Fitting a nanobody to the surface of GrlR

A protein surface that mixes oily side chains with exposed backbone poses an awkward chemical problem. A binder gains by covering the nonpolar parts, but each polar group it cuts off from water needs a new hydrogen-bond partner. The site explored here, on the type III secretion system negative regulator GrlR from Enterobacterales, offered that mixture across several strands and loops.

The target sequence: MKNGLYAVNFRSNNQDYGSGIVSVNNDAVNGGDFGFYYQGKFSGNQIKLSVRQFNSNAQSVFGPLNNFHLILSISDEGNNGYLLEGHVAENASFRLQVTAKKVADLTC

The starting nanobody sequence: QLQLVESGGGLVQAGGSMRLSCAASGTIDGYEMGWHRQAPGKQRELVAKIRGLSLLYDDSVKGRFTISRDNTKNTVYLQMNSLKVEDTAVYYCAALSITDPPKYYWGQGTQVTVSS

Computed backbone of the complex, before any changes:
Amino acid sequence: MKNGLYAVNFRSNNQDYGSGIVSVNNDAVNGGDFGFYYQGKFSGNQIKLSVRQFNSNAQSVFGPLNNFHLILSISDEGNNGYLLEGHVAENASFRLQVTAKKVADLTC
Amino acid sequence: QLQLVESGGGLVQAGGSMRLSCAASGTIDGYEMGWHRQAPGKQRELVAKIRGLSLLYDDSVKGRFTISRDNTKNTVYLQMNSLKVEDTAVYYCAALSITDPPKYYWGQGTQVTVSS
Repeated sequence: MKNGLYAVNFRSNNQDYGSGIVSVNNDAVNGGDFGFYYQGKFSGNQIKLSVRQFNSNAQSVFGPLNNFHLILSISDEGNNGYLLEGHVAENASFRLQVTAKKVADLTC
Repeated sequence: QLQLVESGGGLVQAGGSMRLSCAASGTIDGYEMGWHRQAPGKQRELVAKIRGLSLLYDDSVKGRFTISRDNTKNTVYLQMNSLKVEDTAVYYCAALSITDPPKYYWGQGTQVTVSS
């Protein structure tokens, strides 16, 4: 995945969730939304993304999970866009797609 | 300019259910979407919001209300179950753009009246 700042949109088989923001720097992914932060590092075309609650008033879209992991495989969609597909590591019945669109270069 | 139109409000008996819809004039993919309400004589208050992997509900509605979105239809929903008289309010759909400049967009509201 090319370095940059990305808007990411999460969707399950059953519904859309919404967008978060991530940075990608040398395969390291760091980002979040208003209630959870996400961290991981690509190994080839795969990432295990750690998702952790930082706002105790927020709930996960997957229900009772306050700390979980996403197992995602990436494909290049062109035009600084990527598609990631996979599932929640702790419950593989929770499948999802993530679309990523580059919105800016990283500073520095 | 994003426009929001709420529908689905009306009169319902206590203990009943109602589903509100909010149709957007354009893509909502990058927006934080939410529902707010204003009861008579009170300030507008957040009911529920959704963005990324996060949901947030006001404590008074947790377990009874569910926010969801369908980005392919540019629509946001509020499923309201086990309604109480104190849920009586005008319900507003809200969209927050987090891009430069950040901006709130509001619908005109839909009345929900819960009778005992």

All structures and binding effects described here were computed, and only experiments could confirm them. Residues are numbered sequentially along each chain, without an antibody numbering scheme.

The starting nanobody made most of its contacts through CDR2, its second binding loop, with additions from CDR1, CDR3 and the framework. A script chose the mutations. Each variant was made from the best design so far, called the template, and compared with it.

The first mutation, R51S, shortened a CDR2 arginine that rested against the target's F34. The modelled interaction got stronger, and this variant became the template. Serine kept the F34 contact and hydrogen bonded to the backbone of target S19. Binder G52 gained a backbone bond to target G18 and binder D29 reached target N9, although binder R69 lost its backbone bond to target D16. A smaller side chain probably let the loop settle against the target's strand.

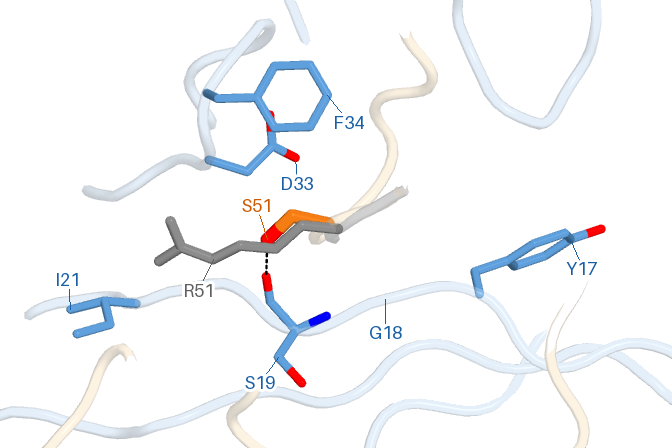
R51S, with the old side chain in gray, the new one in orange, and target residues including G18, S19 and F34 in blue. These views use one predicted model apiece and draw its polar contacts as dashes; the text follows the consensus of the predictions, so the two can differ.

L56F put an aromatic ring in place of a CDR2 leucine that touched target F34 and N57. The predicted strength hardly moved, so the template kept leucine. Phenylalanine met the same partners, suggesting that its extra surface found little to do.

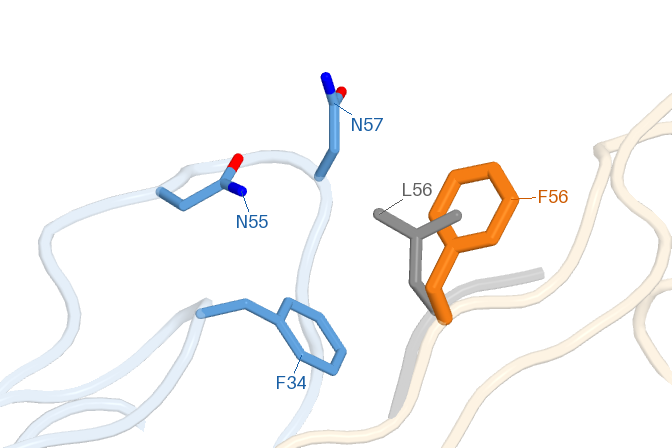
L56F beside target F34, N55 and N57.

Binder G52 formed backbone hydrogen bonds with target G18 and S19, and G52K gave it a long, charged side chain. The modelled interaction became far weaker. The variant could not be placed reliably on the target, plausibly because lysine had no room where the two backbones met.

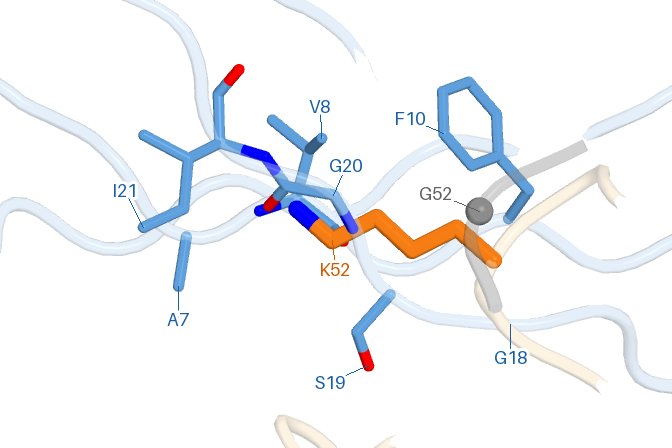
G52K laid onto the earlier design's pose, near target F10, G18, S19 and G20.

S54G removed a CDR2 side chain that hydrogen bonded to target D33 and the backbone of G35 and F36, while also touching F34. This weakened the modelled interaction. Glycine only grazed the nearby target loops, so the loss of serine's hydrogen bonds was the likely cost.

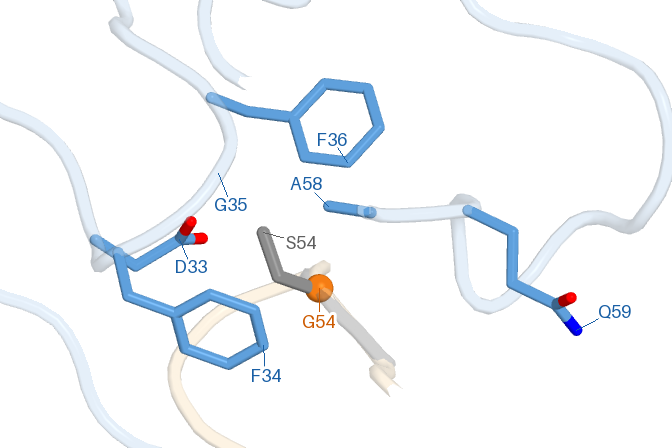
S54G among target D33, F34, G35 and F36.

In the binder's CDR1, M33L replaced a methionine that had no lasting contact with GrlR. Computed binding stayed about the same, and the mutation was dropped. Leucine did not engage the target either, consistent with a mild swap outside the interface.

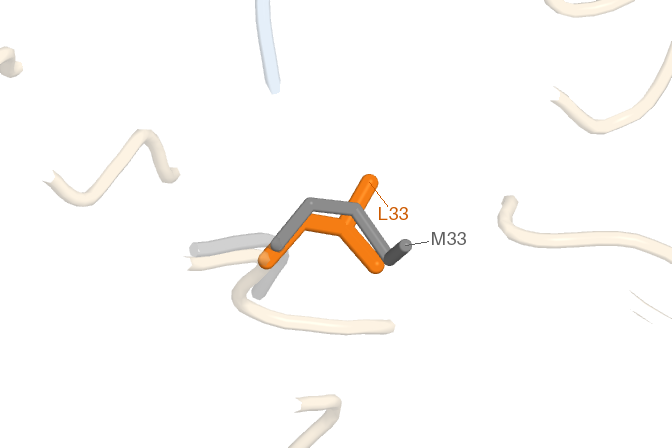
M33L, with no target residue close enough to draw.

S51H introduced a ring where the template's serine touched target F34 and bonded to the S19 backbone. The result was a much weaker modelled interaction. Histidine preserved both contacts and also pressed against S19, but binder L53 lost touch with target F68. A rigid ring may have shifted the loop in a way that the original, flexible arginine had not.

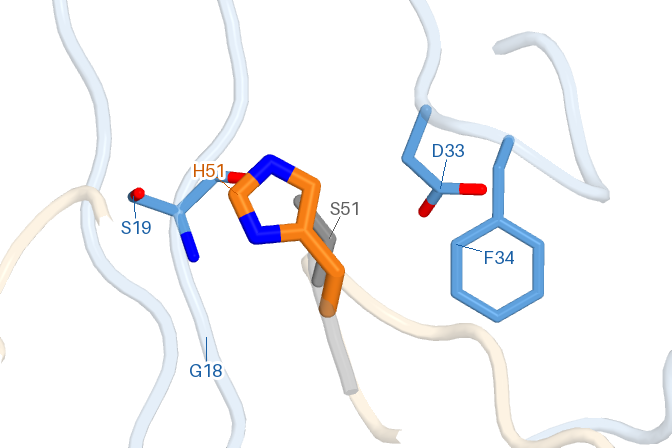
S51H near target G18, S19, D33 and F34.

G52S added a small polar side chain to the glycine paired with target G18 and S19. Predicted binding fell sharply. Serine hydrogen bonded to target D33 and Y38, touched F10 and kept the S19 backbone bond. However, the G18 bond disappeared, binder L53 left target F68, and binder R69 lost its bond to target Y17. The new contacts apparently could not pay for disturbing the loop's fit.

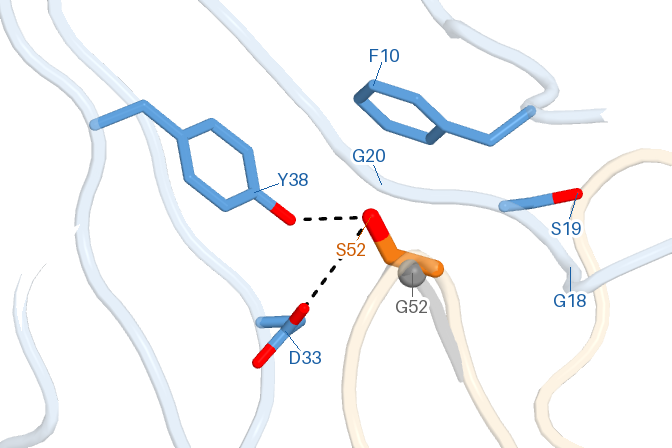
G52S with target F10, G18, S19, D33 and Y38.

With S54L, leucine replaced the serine bonded to target D33, G35 and F36. The modelled interaction was far weaker, and no dependable binding arrangement emerged. Leucine has no hydroxyl to serve those polar partners, and its bulk probably crowded them as well.

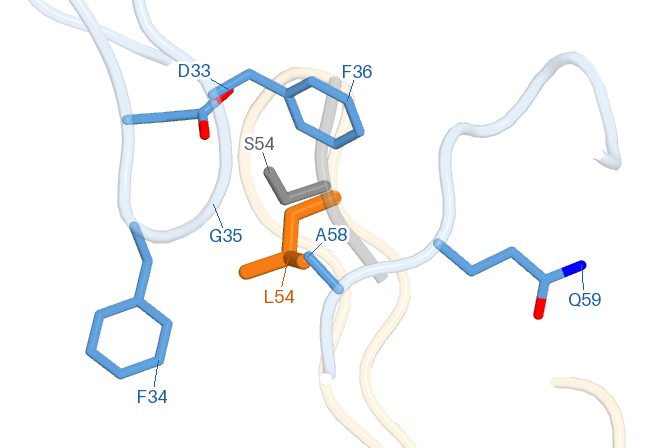
S54L beside target D33, F34, G35 and F36.

P102D placed a negative charge in CDR3, at a proline that made no steady contact with the target. The modelled interaction strengthened, and the mutation joined R51S in the template. Aspartate made no steady contact either, so the contacts did not explain the gain.

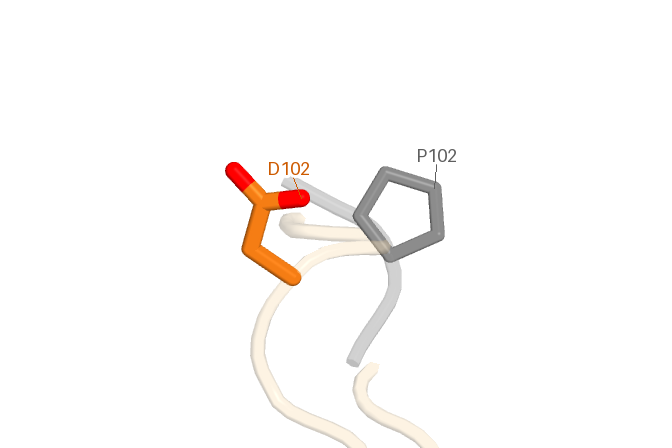
P102D, with no target residue within drawing range.

Binder E32 in CDR1 now only brushed target F34, and E32W exchanged it for tryptophan. This made the modelled interaction much weaker. The ring did lie against F34, and binder Y57 reached target Q59, but binder I98 traded target I21 for A7. Accommodating so large a group may have moved the nanobody out of its preferred position.

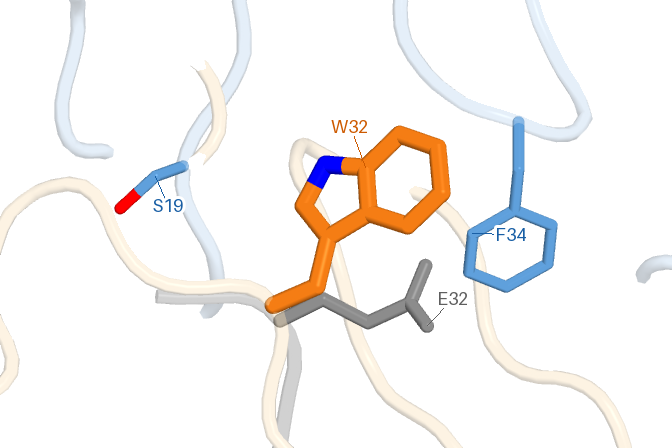
E32W near target S19 and F34.

Binder L53 sat among the target's F10, V51, V61, F62 and F68, with its backbone bonded to D33 and V61. L53N substituted a polar side chain of similar size, and predicted binding weakened greatly. Asparagine retained the backbone bonds, touched target F36 and F68 and bonded to S60, but lost the packing with F10, V51, V61 and F62. An amide was probably a poor filling for this oily pocket.

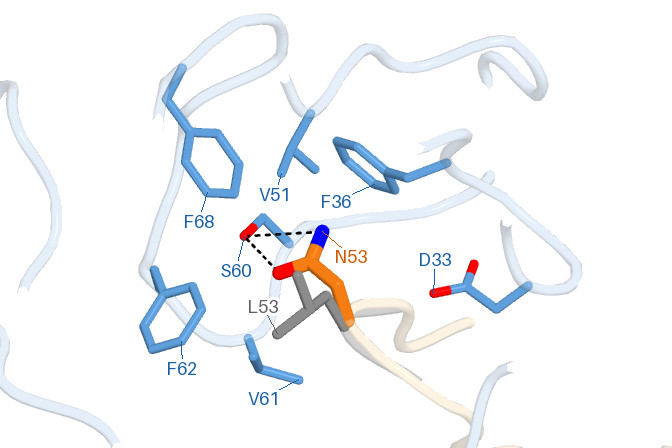
L53N among target V51, S60, V61, F62 and F68.

Y31S trimmed a CDR1 tyrosine that made only glancing contact with target S19. The modelled interaction got weaker. Serine likewise skimmed S19, while binder I98 lost target I21 and binder Y57 gained target Q59. The tyrosine may have helped position the binder's own loops.

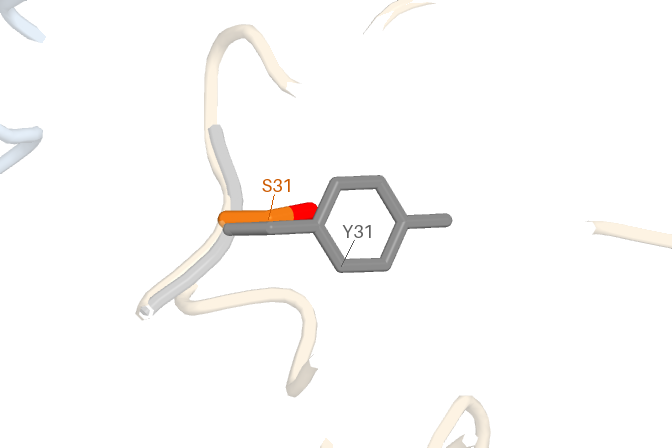
Y31S, with no target residue near enough to show.

E32M put a flexible, uncharged chain in place of the glutamate at the edge of target F34. Predicted strength was essentially unchanged, and glutamate stayed. Methionine made fuller contact with F34 without altering other contacts, suggesting that covering more of this ring offered little.

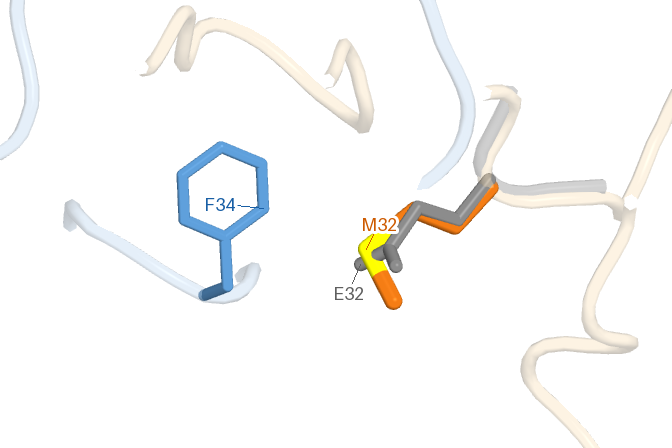
E32M beside target F34.

G52T brought a branched side chain to the glycine lying along target G18 and S19. A far weaker modelled interaction followed. Threonine touched target F10, S19, G20, D33 and Y38, and other binder residues gained contacts too. Yet the G18 backbone bond vanished, as did the links from binder G30, S51 and L53 to target N9, S19 and F68, respectively. Together with lysine and serine, this suggested that the close backbone pairing left room only for glycine.

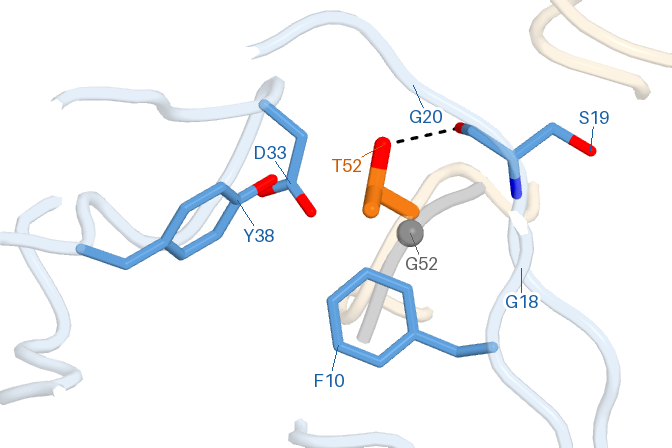
G52T among target F10, G18, S19, G20, D33 and Y38.

S54G came up again, now on the template carrying P102D, removing the hydroxyl that bonded to target D33, G35 and F36. As before, the modelled interaction weakened. Glycine made only faint contacts, reinforcing the inference that those hydrogen bonds mattered.

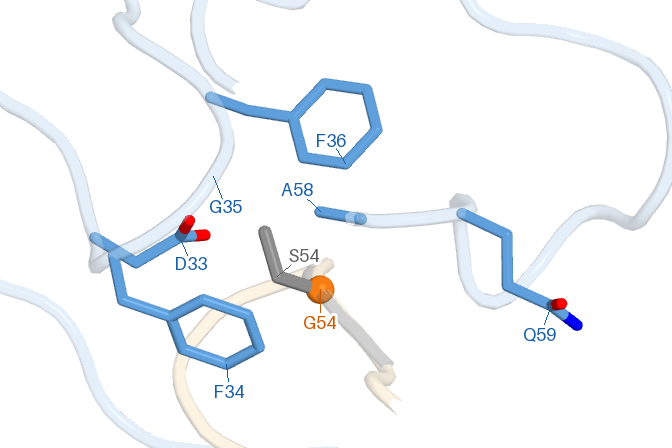
S54G near target D33, F34, G35 and F36.

E32D kept the charge but shortened the side chain that brushed target F34. Computed binding came out weaker. Aspartate grazed target S19 instead, binder S51 switched its hydrogen bond from the S19 backbone to that of F34, and both S51 and S54 of the binder stopped packing against F34. Since methionine was tolerated and tryptophan was not, a long, slender shape seemed more important here than charge.

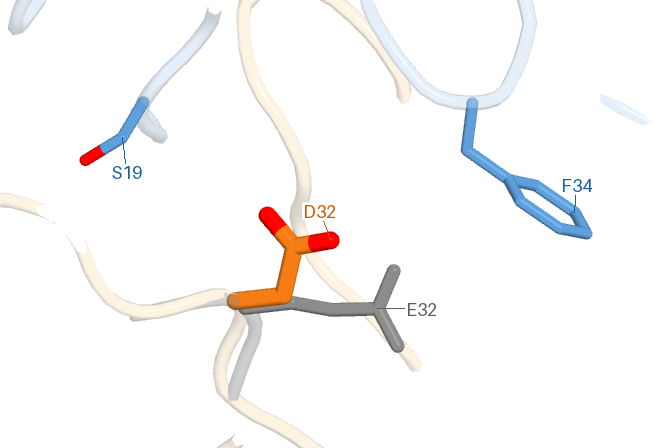
E32D with target S19 and F34.

In CDR1, G30D added a carboxylate to a glycine whose backbone bonded to target N9 and S19. The modelled interaction grew stronger, making this variant the template. Aspartate formed a salt bridge with target K101 and a hydrogen bond to S19. Neighbouring binder D29 took over the backbone bonds to N9 and S19, though binder R69 lost its bond to target Y17. The likely benefit was a new charge pair added while the loop stayed attached.

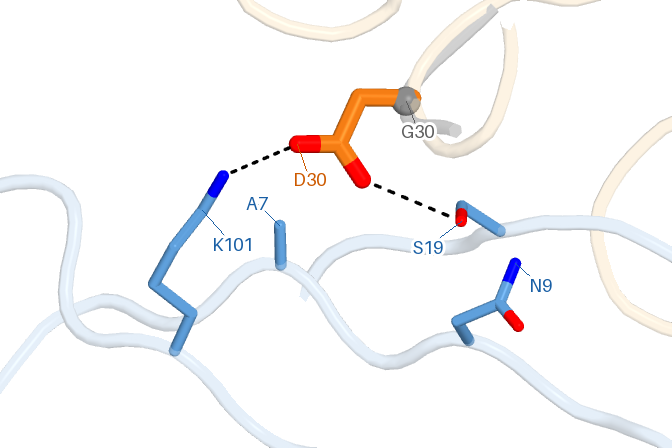
G30D near target A7, N9, S19 and K101.

L56P put proline in place of the leucine lying against target F34 and N57. The predicted interaction became much weaker. Proline touched target F34 and A58, and binder S51 moved its hydrogen bond from target S19 to F34. Farther away, binder D29 lost its bond to target N9, and binder D30 its bond to S19. Proline restricts the backbone, so it may have reshaped CDR2 and pulled CDR1 out of place.

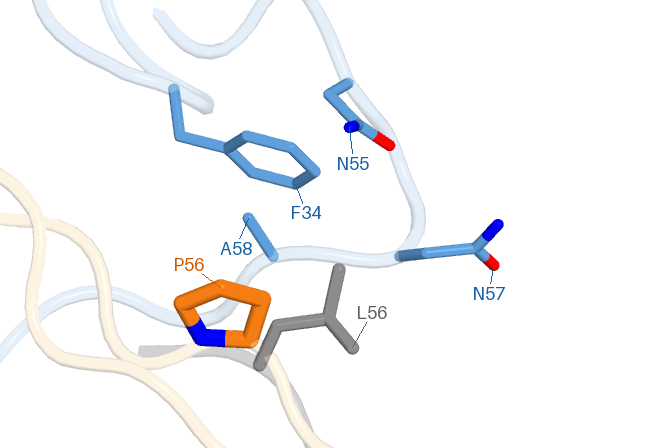
L56P beside target F34, N57 and A58.

S51G removed the serine side chain that touched target F34 and bonded to the S19 backbone. The modelled interaction held about level, and the template retained serine. Glycine made only light contacts, while binder R69 regained its bond to target Y17. The earlier benefit of R51S therefore probably owed more to removing arginine than to adding a hydroxyl.

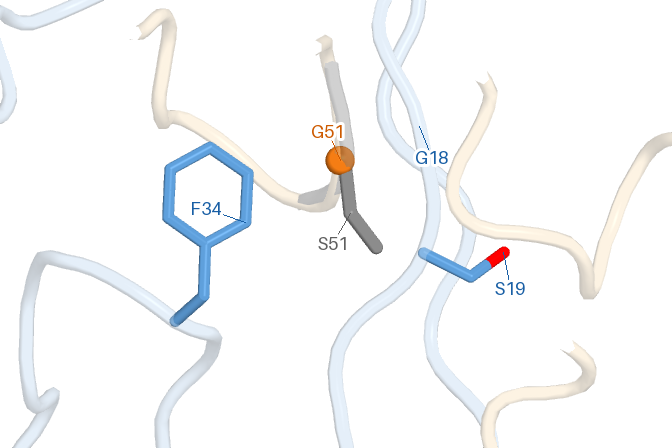
S51G with target G18, S19 and F34.

The best design overall carried R51S, P102D and G30D, and its modelled interaction was far stronger than that of the starting nanobody.

The final sequence: QLQLVESGGGLVQAGGSMRLSCAASGTIDDYEMGWHRQAPGKQRELVAKISGLSLLYDDSVKGRFTISRDNTKNTVYLQMNSLKVEDTAVYYCAALSITDPDKYYWGQGTQVTVSS

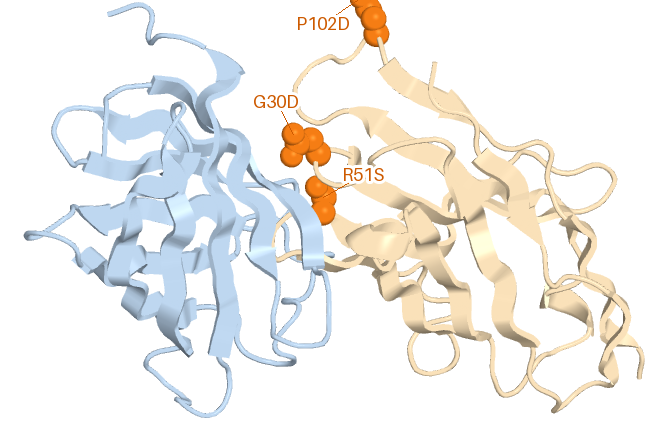
The final complex, with the target in pale blue, the binder in pale orange and the side chains changed from the start as orange spheres.

The predictions favored a binder anchored by CDR2, with a small residue at 51, glycine at 52 to pair with target G18 and S19, leucine at 53 to fill the nonpolar pocket, and serine at 54 to bond with the target's D33 to F36 segment. Binder position 56 accepted leucine or phenylalanine. Around that core, they favored aspartate at binder position 30 facing target K101, tyrosine at 31, a long flexible side chain at 32 and, for unexplained reasons, aspartate at 102.

The changes to avoid in the binder were bulk at 51, a side chain at 52, a polar replacement at 53, loss of the hydroxyl at 54, proline at 56, and tryptophan or aspartate at 32. In these models, extra contacts were a poor trade when they disturbed the close fit of CDR2 against GrlR.